# Side-chain substitutions in an antibody against a bacterial DUF3658 protein

The surface this antibody covers on its target, a bacterial DUF3658 domain-containing protein, is built from helices and their adjoining loops. In one part, acidic side chains lie near a methionine and a proline; another offers histidine, lysine and arginine.

Target sequence: MHDETPDRELTTEEMDLVAALSDEQLAEIDQMLLSHVHPKYNRKVAYLVGATMCDLPNRVKGIPDVFYSQRVAHLVAQGYLVAEGDLKYMRYCEVRLP

Starting antibody Fv: VH: EVQLQQSGPELVQPGASVKISCKTSGYTLPISIMHWVKQSHGKSLEWIGGILTISGGASYKQSFKDKATLTVDKSSSTAYMELNSLTSEDSAVYYCATTYTRYWGQGTLVTVSA VL: DILLTQSPAILSVSPGERVSFSCRASQSVDDDLHWFQQRINGSPRLLIEYTDDLQSGIPSRFSGSGSGTDFTLTINSVESEDIADYYCQQSKGFPYTFGSGTKLEIK

Backbone model:
């Protein structure tokens, strides 16, 4: 059961902020996301995203939650996480360790 | 097996600075957040901050923002904490810990004396 | 900051008794609550991770339970080697916080 709408797209301004991120900044976002994964149970993507945005040092203002959910999808594609549900719906999709 | 080896005890004068090291083995720093914890004599544990080993980005408890500086040297797998402007209230055992504070160093005693 | 309140400050029991340590959080920490043992002159030692996950090498007499704001560490038959201070710690988010600890004494 999904929300009526999938997660929104980035605005042009948000895409500019994202394009300015370094590889190190992307890696630290990924490291913080992974730090919130539960070792036994699934967690919602929105949970990881919210916790990461609260904890990340020197977070770039203006980069939205939907970008952080795209990084979770990236981690799934790389094999660091397994998804249950549709990654386009961060409030419902869950992830776990493989 | 993850092991954290801290630098030895420090006896310092008020107003000085000290830099404590924490070297990891059996685990790669780029994947782990390194945490630092203070324990004053006979008191509870207090989280100072954590450093993202891949970038050097650090988060601090508000009360330690002007006291502690966290750094990491990825090439030597060593994390550092520098404490500045020491007073007697900074006398404590300081621990490094990683992986949700699952692994702990042996502690570094810092004594600030006149 | 999430305050963790441990009670009581001191537990004094005889060998073989069951003992429970209480930890209350000022707001929900989900399951992100961990228990540590610290013997005199020792570093903290992780006993229970994520509320109830007993760590390798920790005796089965230790267990954890709870959720949200109320958590319990239990030793079902206390042994003399269990003399130590016990701390809870939350990792739901920064700053991480610790309880003030409970000292276990064996008569």
């Amino acid at each position: 059961m999904h929300d009526e709408t999938p997660d929104r797209e980035l605005t042009t301004e948000e895409m500019d902020l994202v394009a300015a991120l370094s590889d190190e900044q992307l890696a630290e976002i990924d490291q913080m996301l992974l730090s919130h994964v539960h070792p036994k149970y699934n967690r919602k993507v929105a949970y990881l995203v919210g916790a990461t945005m609260c904890d990340l040092p020197n977070r770039v203002k203006g980069i939205p939650d939907v970008f952080y959910s795209q990084r979770v999808a990236h981690l799934v594609a790389q094999g660091y996480l397994v998804a249950e549900g549709d990654l386009k719906y961060m409030r419902y999709c869950e992830v776990r360790l493989p | 097996e993850v092991q954290l080896q801290q630098s030895g005890p420090e006896l310092v004068q008020p107003g000085a600075s000290v830099k404590i090291s924490c070297k990891t083995s059996g685990y790669t720093l780029p994947i782990s957040i390194m945490h630092w914890v203070k324990q004053s004599h006979g008191k509870s544990l207090e989280w100072i901050g954590g450093i993202l080993t891949i970038s050097g980005g650090a988060s601090y408890k508000q009360s330690f923002k002007d006291k502690a500086t966290l750094t990491v040297d990825k090439s030597s797998s060593t994390a550092y904490m520098e404490l500045n402007s020491l007073t007697s209230e900074d006398s404590a055992v300081y621990y490094c810990a990683t992986t949700y504070t699952r692994y702990w160093g042996q502690g570094t005693l810092v004594t600030v004396s006149a | 900051d999430i305050l963790l309140t441990q009670s009581p400050a001191i537990l004094s029991v005889s060998p073989g008794e069951r003992v429970s340590f209480s930890c209350r959080a000022s707001q929900s920490v989900d399951d992100d609550l961990h228990w540590f043992q610290q013997r005199i002159n020792g570093s903290p030692r992780l006993l229970i991770e994520y509320t109830d996950d007993l760590q390798s090498g920790i005796p089965s007499r230790f267990s954890g339970s709870g959720s949200g704001t109320d958590f319990t560490l239990t030793i079902n038959s206390v042994e003399s080697e269990d003399i130590a201070d016990y701390y809870c710690q939350q990792s739901k988010g920064f700053p991480y916080t610790f309880g003030s600890g409970t000292k276990l004494e064996i008569k």

Numbering is sequential along each chain, and antibody residues are labelled heavy or light. All structures and binding effects here are computed estimates, not yet confirmed by measurement.

At the start, heavy L52 rests against target E28, Q31, M32 and P57, while light F94 lies against target M32 and D55. Light Y50 covers target H38 and P39, and light D32 pairs with target R43. Each mutant is made from, and compared with, the best design so far, called the current lead.

## 1. Heavy I33→A and light G93→N

What heavy I33→A with light G93→N produces is essentially unaltered predicted binding. The alanine gives up isoleucine's packing on target M32 and only grazes Q31 and L34, while the asparagine makes fuller contact with target D55. Loss and gain may offset each other, though the antibody also sits differently. The starting design remains the current lead.

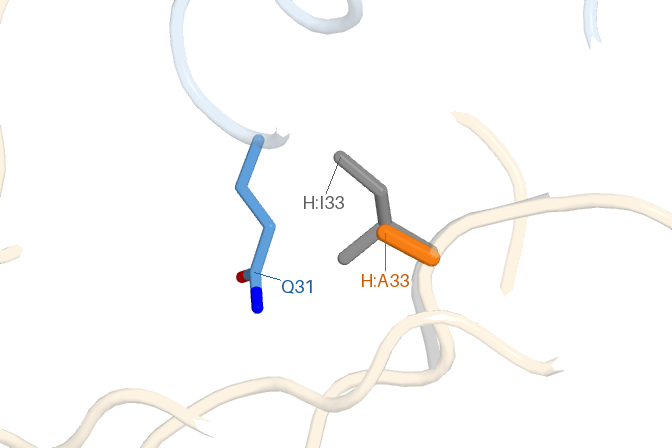
Heavy I33→A near target Q31, with the old binder laid onto the new pose, the old side chain gray, the new orange and the target blue. Each close-up shows one of several predicted models, with close polar atoms joined by dashes; a bond that most other predictions lack is treated as absent in the text.

## 2. Heavy A58→H and light F94→H

Introduced together, heavy A58→H and light F94→H are a large predicted setback. The alanine only brushes target P57, but the phenylalanine packs against target M32 and D55 and makes a backbone hydrogen bond to D55. The mutant cannot be placed reliably, perhaps because polar histidine is a poorer partner for methionine.

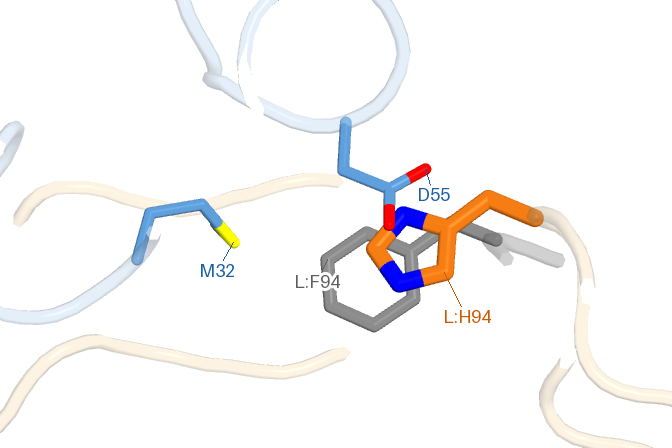
Light F94→H beside target M32 and D55, superimposed on the earlier pose.

## 3. Heavy S32→L and heavy L52→A

In the mutant with heavy S32→L and L52→A, predicted recognition is far poorer. In the current lead, the serine makes a backbone hydrogen bond to target Q31, and heavy L52 spans target E28, Q31, M32 and P57. Alanine is probably too short to do likewise, but no dependable pose emerges to check this.

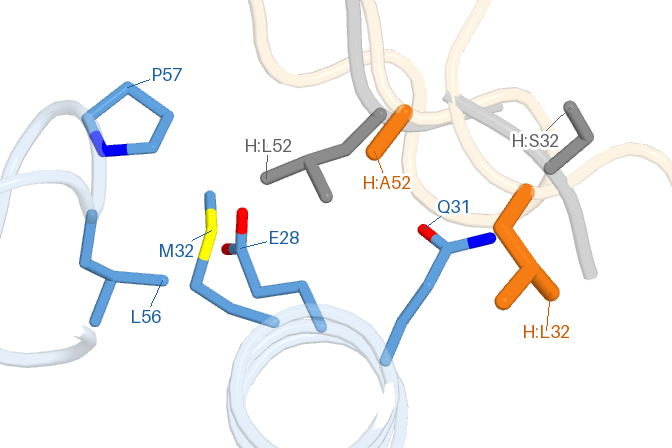
Heavy L52→A and S32→L near target E28, Q31, M32 and P57, superimposed on the earlier pose.

## 4. Heavy Y100→N and light F94→A

The computed effect of heavy Y100→N with light F94→A is strongly unfavorable. The tyrosine skims target L34, S35 and V37, whereas the phenylalanine sits firmly against target M32 and D55. With both rings gone, the binding geometry is uncertain, and neither loss can be blamed alone.

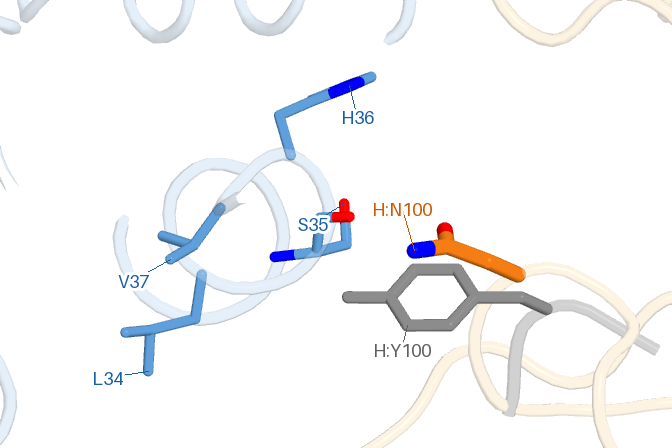
Heavy Y100→N beside target L34, S35, H36 and V37.

## 5. Heavy S59→T and light F94→L

The mutant with heavy S59→T and light F94→L is expected to bind far more weakly than the current lead. Though both substitutions are conservative, no convincing complex results. Threonine's methyl group might disturb the serine's hydrogen bond to the target D55 backbone, and branched leucine may fit target M32 less well than a flat ring.

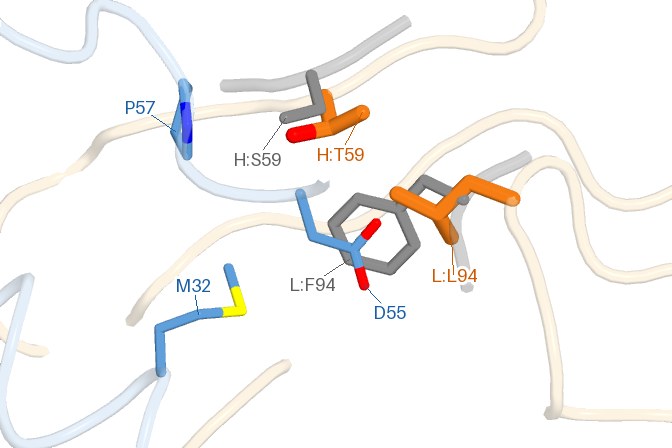
Light F94→L and heavy S59→T with target M32, D55 and P57.

## 6. Heavy I31→A and heavy S32→Y

Heavy I31→A with S32→Y makes predicted binding stronger. Heavy position 31 grazes target Q31 before and after, while the tyrosine keeps only a faint touch where serine makes a backbone hydrogen bond to Q31. These contacts do not explain the gain. Both substitutions are carried forward in the new lead.

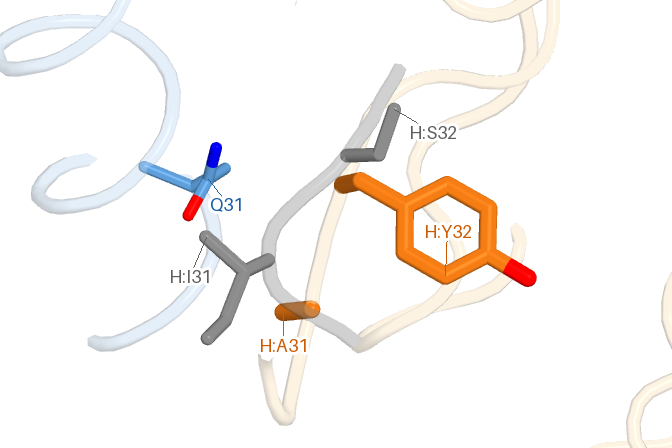
Heavy S32→Y and I31→A beside target Q31.

## 7. Light D52→N and light G93→Y

What light D52→N with G93→Y produces is much weaker predicted binding. The tyrosine gains packing on target A51 and C54, but the asparagine loses aspartate's slight contact with target K40 and Y41. Light D30 also loses its hydrogen bond to target Y47. Removing a negative charge near lysine may be costly, or tyrosine may be too bulky here.

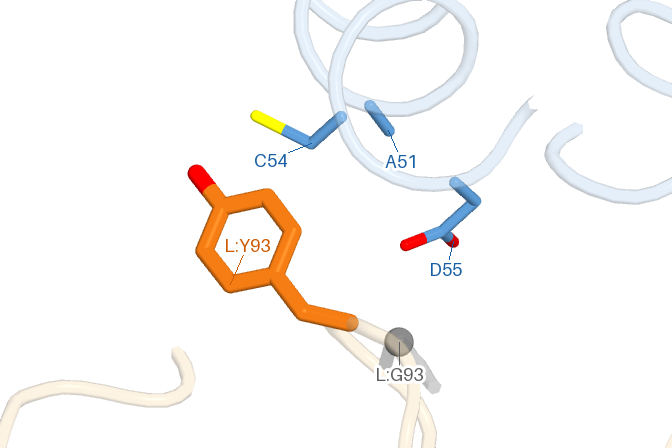
Light G93→Y with target A51, C54 and D55.

## 8. Heavy L52→G and heavy G57→Y

Introduced into the current lead, heavy L52→G and G57→Y are a severe setback for modelled binding. The leucine side chain bridging target E28, Q31, M32 and P57 disappears, and a large ring replaces a glycine that just reaches E28 and P57. A cavity and crowding are both plausible, although the mutant's placement is unresolved.

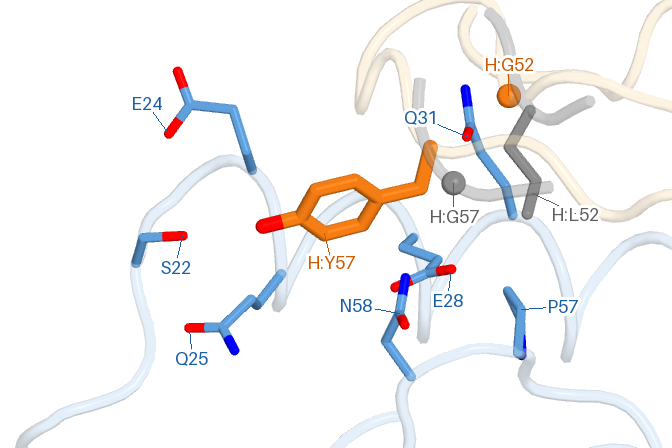
Heavy L52→G and G57→Y near target E24, E28, Q31 and P57.

## 9. Heavy L52→F and light D31→N

With heavy L52→F and light D31→N, predicted recognition is poorer. The phenylalanine keeps leucine's contacts except target Q31. In the current lead, light D31 hydrogen-bonds to target H38 and forms a salt bridge with R43; neutral asparagine does neither, suggesting that the charge matters. The pose also shifts, breaking the bond from heavy S59 to the target D55 backbone.

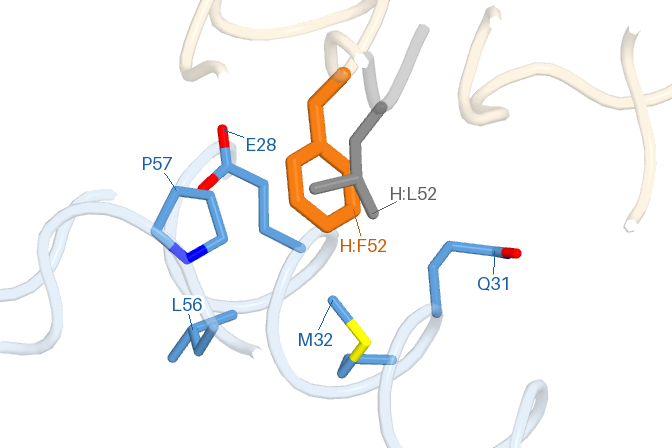
Heavy L52→F among target E28, Q31, M32 and P57.

## 10. Heavy S55→R and heavy G57→K

The predicted effect of heavy S55→R with G57→K is highly unfavorable. Positive charges might seem suited to this acidic region, and the lysine does pair with target D23. However, the arginine lies against target Q78, abandoning serine's hydrogen bond to E28. The antibody shifts, and heavy L52 leaves target E28, M32 and P57. A new salt bridge apparently cannot repay that loss.

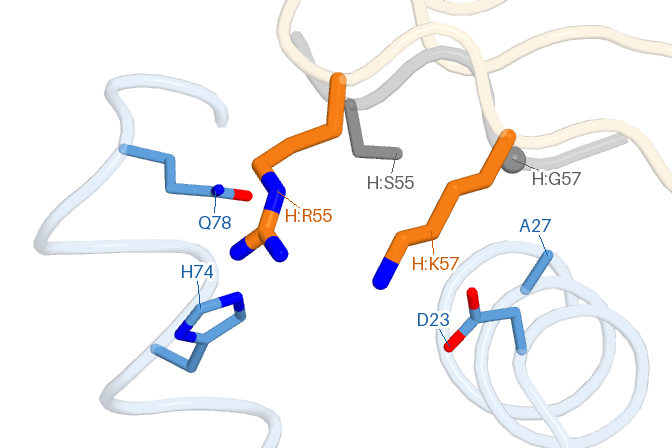
Heavy G57→K and S55→R near target D23 and Q78, with the old binder laid onto the new pose.

## 11. Heavy L52→F and heavy G57→V

The mutant with heavy L52→F and G57→V is expected to bind more weakly than the current lead. Phenylalanine retains all of leucine's partners, and valine packs against target E28 and P57. Heavy S59, however, now leans on target P57 and loses its bond to the D55 backbone. Both mutants containing heavy F52 lose this bond, so the larger ring may be responsible.

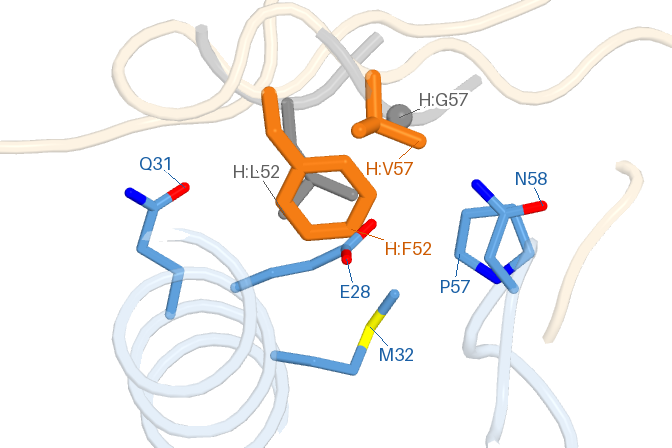
Heavy L52→F and G57→V with target E28, Q31, M32 and P57.

## 12. Heavy Y32→T and light Y50→H

Heavy Y32→T with light Y50→H makes computed binding much weaker. Threonine restores the backbone hydrogen bond to target Q31, and histidine still covers target H38 and P39, so the local contacts offer little explanation. The cost may lie elsewhere: light F94 separates from target M32, and light D30 loses its bond to target Y47.

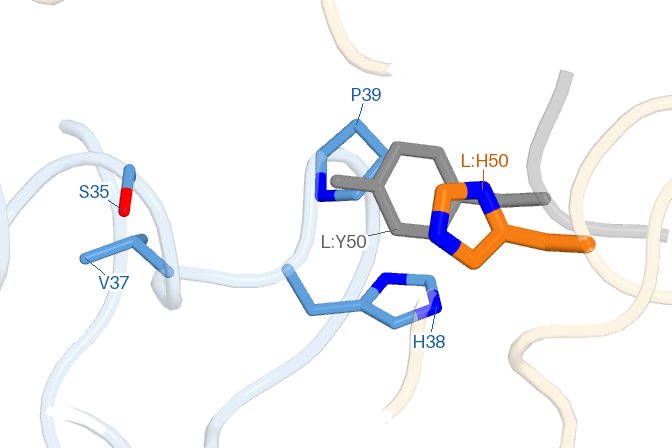
Light Y50→H beside target H38 and P39.

## 13. Light Y50→K and light F94→Y

What light Y50→K with F94→Y produces is far weaker predicted binding, with no trustworthy pose. Lysine removes the ring that covers target H38 and P39 and may repel target R43. The new tyrosine adds a hydroxyl that may fit poorly where phenylalanine meets target M32 and D55.

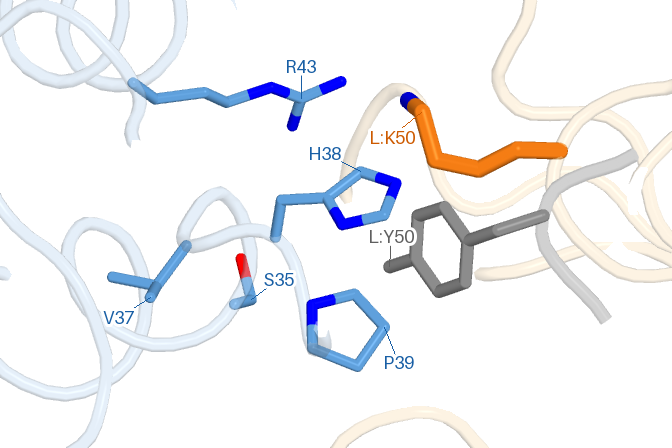
Light Y50→K near target H38, P39 and R43.

## 14. Light D52→F and light F94→H

Introduced as a pair, light D52→F and F94→H are a major predicted setback. An acid near target K40 is removed, and the ring against target M32 becomes more polar. As in mutant 2, no clear binding mode is found, which casts suspicion on the shared histidine without isolating it.

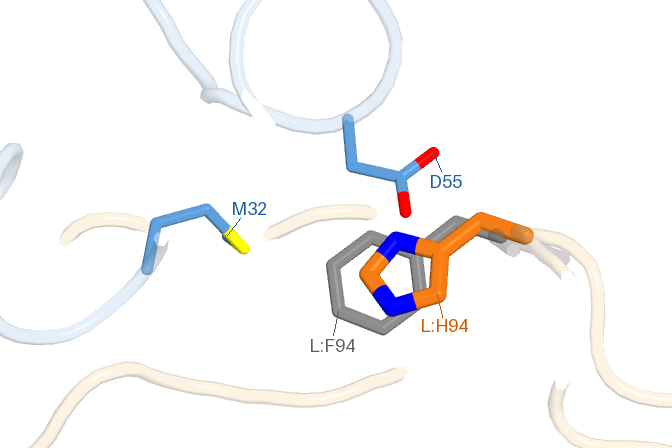
Light F94→H with target M32 and D55.

## 15. Heavy Y100→L and light Y50→R

In the mutant with heavy Y100→L and light Y50→R, modelled recognition is much poorer. Heavy position 100 makes only glancing contact either way. The arginine keeps target H38 but exchanges P39 for R43, bringing like charges together. Repulsion could explain why the pose shifts and heavy S59, light D30 and light D31 lose hydrogen bonds.

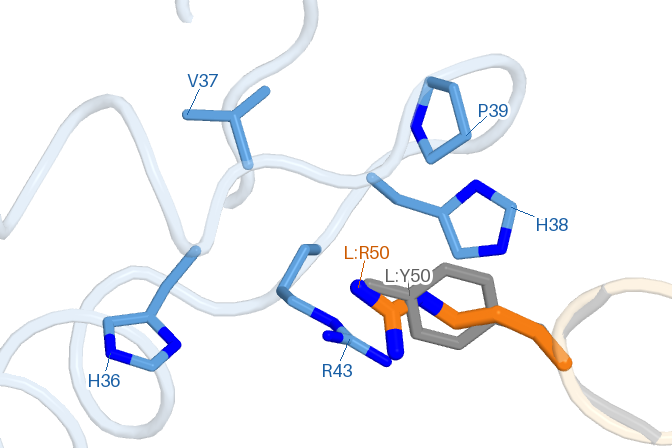
Light Y50→R near target H38, P39 and R43, with the old binder laid onto the new pose.

## 16. Light D30→P and light G93→H

The computed effect of light D30→P with G93→H is favorable. Proline gives up the hydrogen bond to target Y47, so that bond appears dispensable. Histidine packs against target C54, where glycine only brushes D55, and heavy S55 gains contact with target E24. Added packing or a stiffer loop may help, but the contributions cannot be separated. Both substitutions join the current lead.

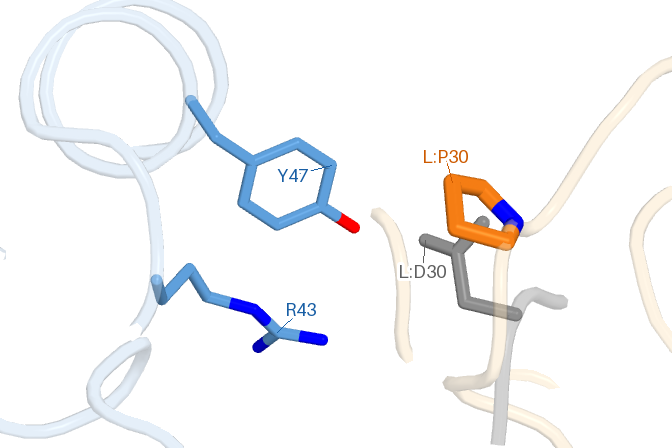
Light D30→P beside target R43 and Y47.

## 17. Light D31→F and light F94→W

The mutant with light D31→F and F94→W is predicted to bind far more weakly than the current lead. Tryptophan preserves the contacts with target M32 and D55, although its bulk may be why heavy S59 loses its bond to the D55 backbone. Light F31 finds no stable partner, forfeiting aspartate's hydrogen bond to target H38 and salt bridge with R43.

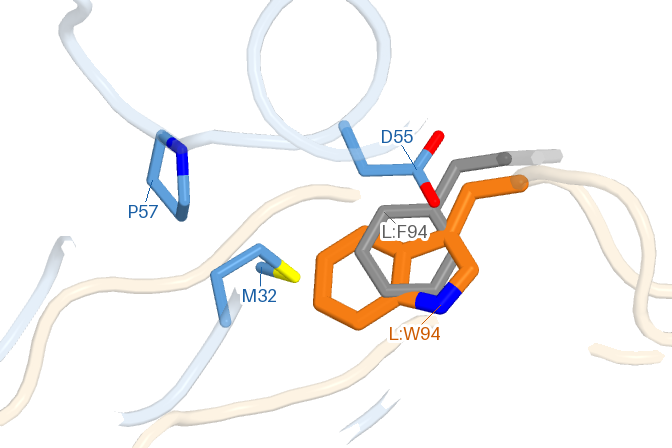
Light F94→W with target M32, D55 and P57.

## 18. Heavy Y32→S and heavy I54→E

Heavy Y32→S with I54→E makes predicted binding little different. Isoleucine packs against target A27 and Q31, whereas glutamate lies against target Y80 and makes a backbone hydrogen bond there; the serine just reaches Y80 too. In the shifted pose, heavy I33 and L52 leave target M32 while heavy A31 gains target G79 and Y80. The trade seems even, and the current lead stays.

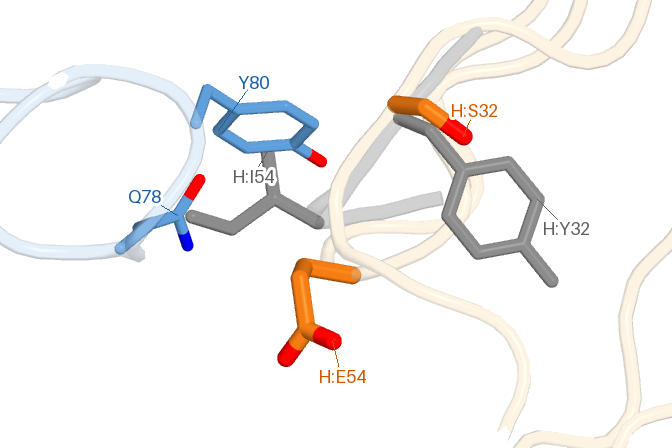
Heavy I54→E and Y32→S near target Q78 and Y80, with the old binder laid onto the new pose.

## What this target wants from a binder

The best design is mutant 16, carrying heavy I31→A and S32→Y with light D30→P and G93→H. It is predicted to bind far better than the start, with moderate confidence in its modelled interface.

Final sequence: VH: EVQLQQSGPELVQPGASVKISCKTSGYTLPAYIMHWVKQSHGKSLEWIGGILTISGGASYKQSFKDKATLTVDKSSSTAYMELNSLTSEDSAVYYCATTYTRYWGQGTLVTVSA VL: DILLTQSPAILSVSPGERVSFSCRASQSVPDDLHWFQQRINGSPRLLIEYTDDLQSGIPSRFSGSGSGTDFTLTINSVESEDIADYYCQQSKHFPYTFGSGTKLEIK

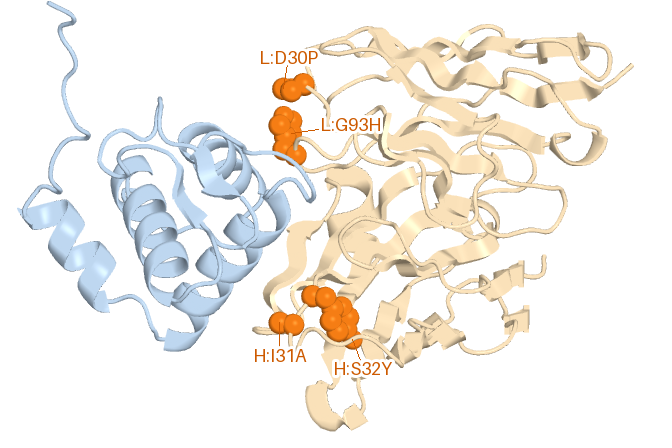
The final complex, with the target pale blue, the binder pale orange and side chains that differ from the start as orange spheres.

The predictions favor closely fitted hydrophobic side chains around target M32: heavy L52 and light F94, with heavy I33 alongside. Every mutant replacing either of the first two fares worse, though each also carries another substitution. Nearby, heavy I54 covers target A27 and Q31, and the small hydroxyl side chains of heavy S55 and S59 suit target E28 and the D55 backbone. Heavy Y100 now hydrogen-bonds to the target L34 backbone.

Across the basic region, the predictions favor acids, with light D31 and D32 against target R43 and light D53 against target K40, and a tyrosine at light position 50 over target H38 and P39. They disfavor mutants that put a positive charge at that position, remove the acid at light D31 or D52, or place long basic side chains at heavy positions 55 and 57. The predicted gains come from paired substitutions, heavy A31 with Y32 and light P30 with H93, that leave the central packing and salt bridges intact.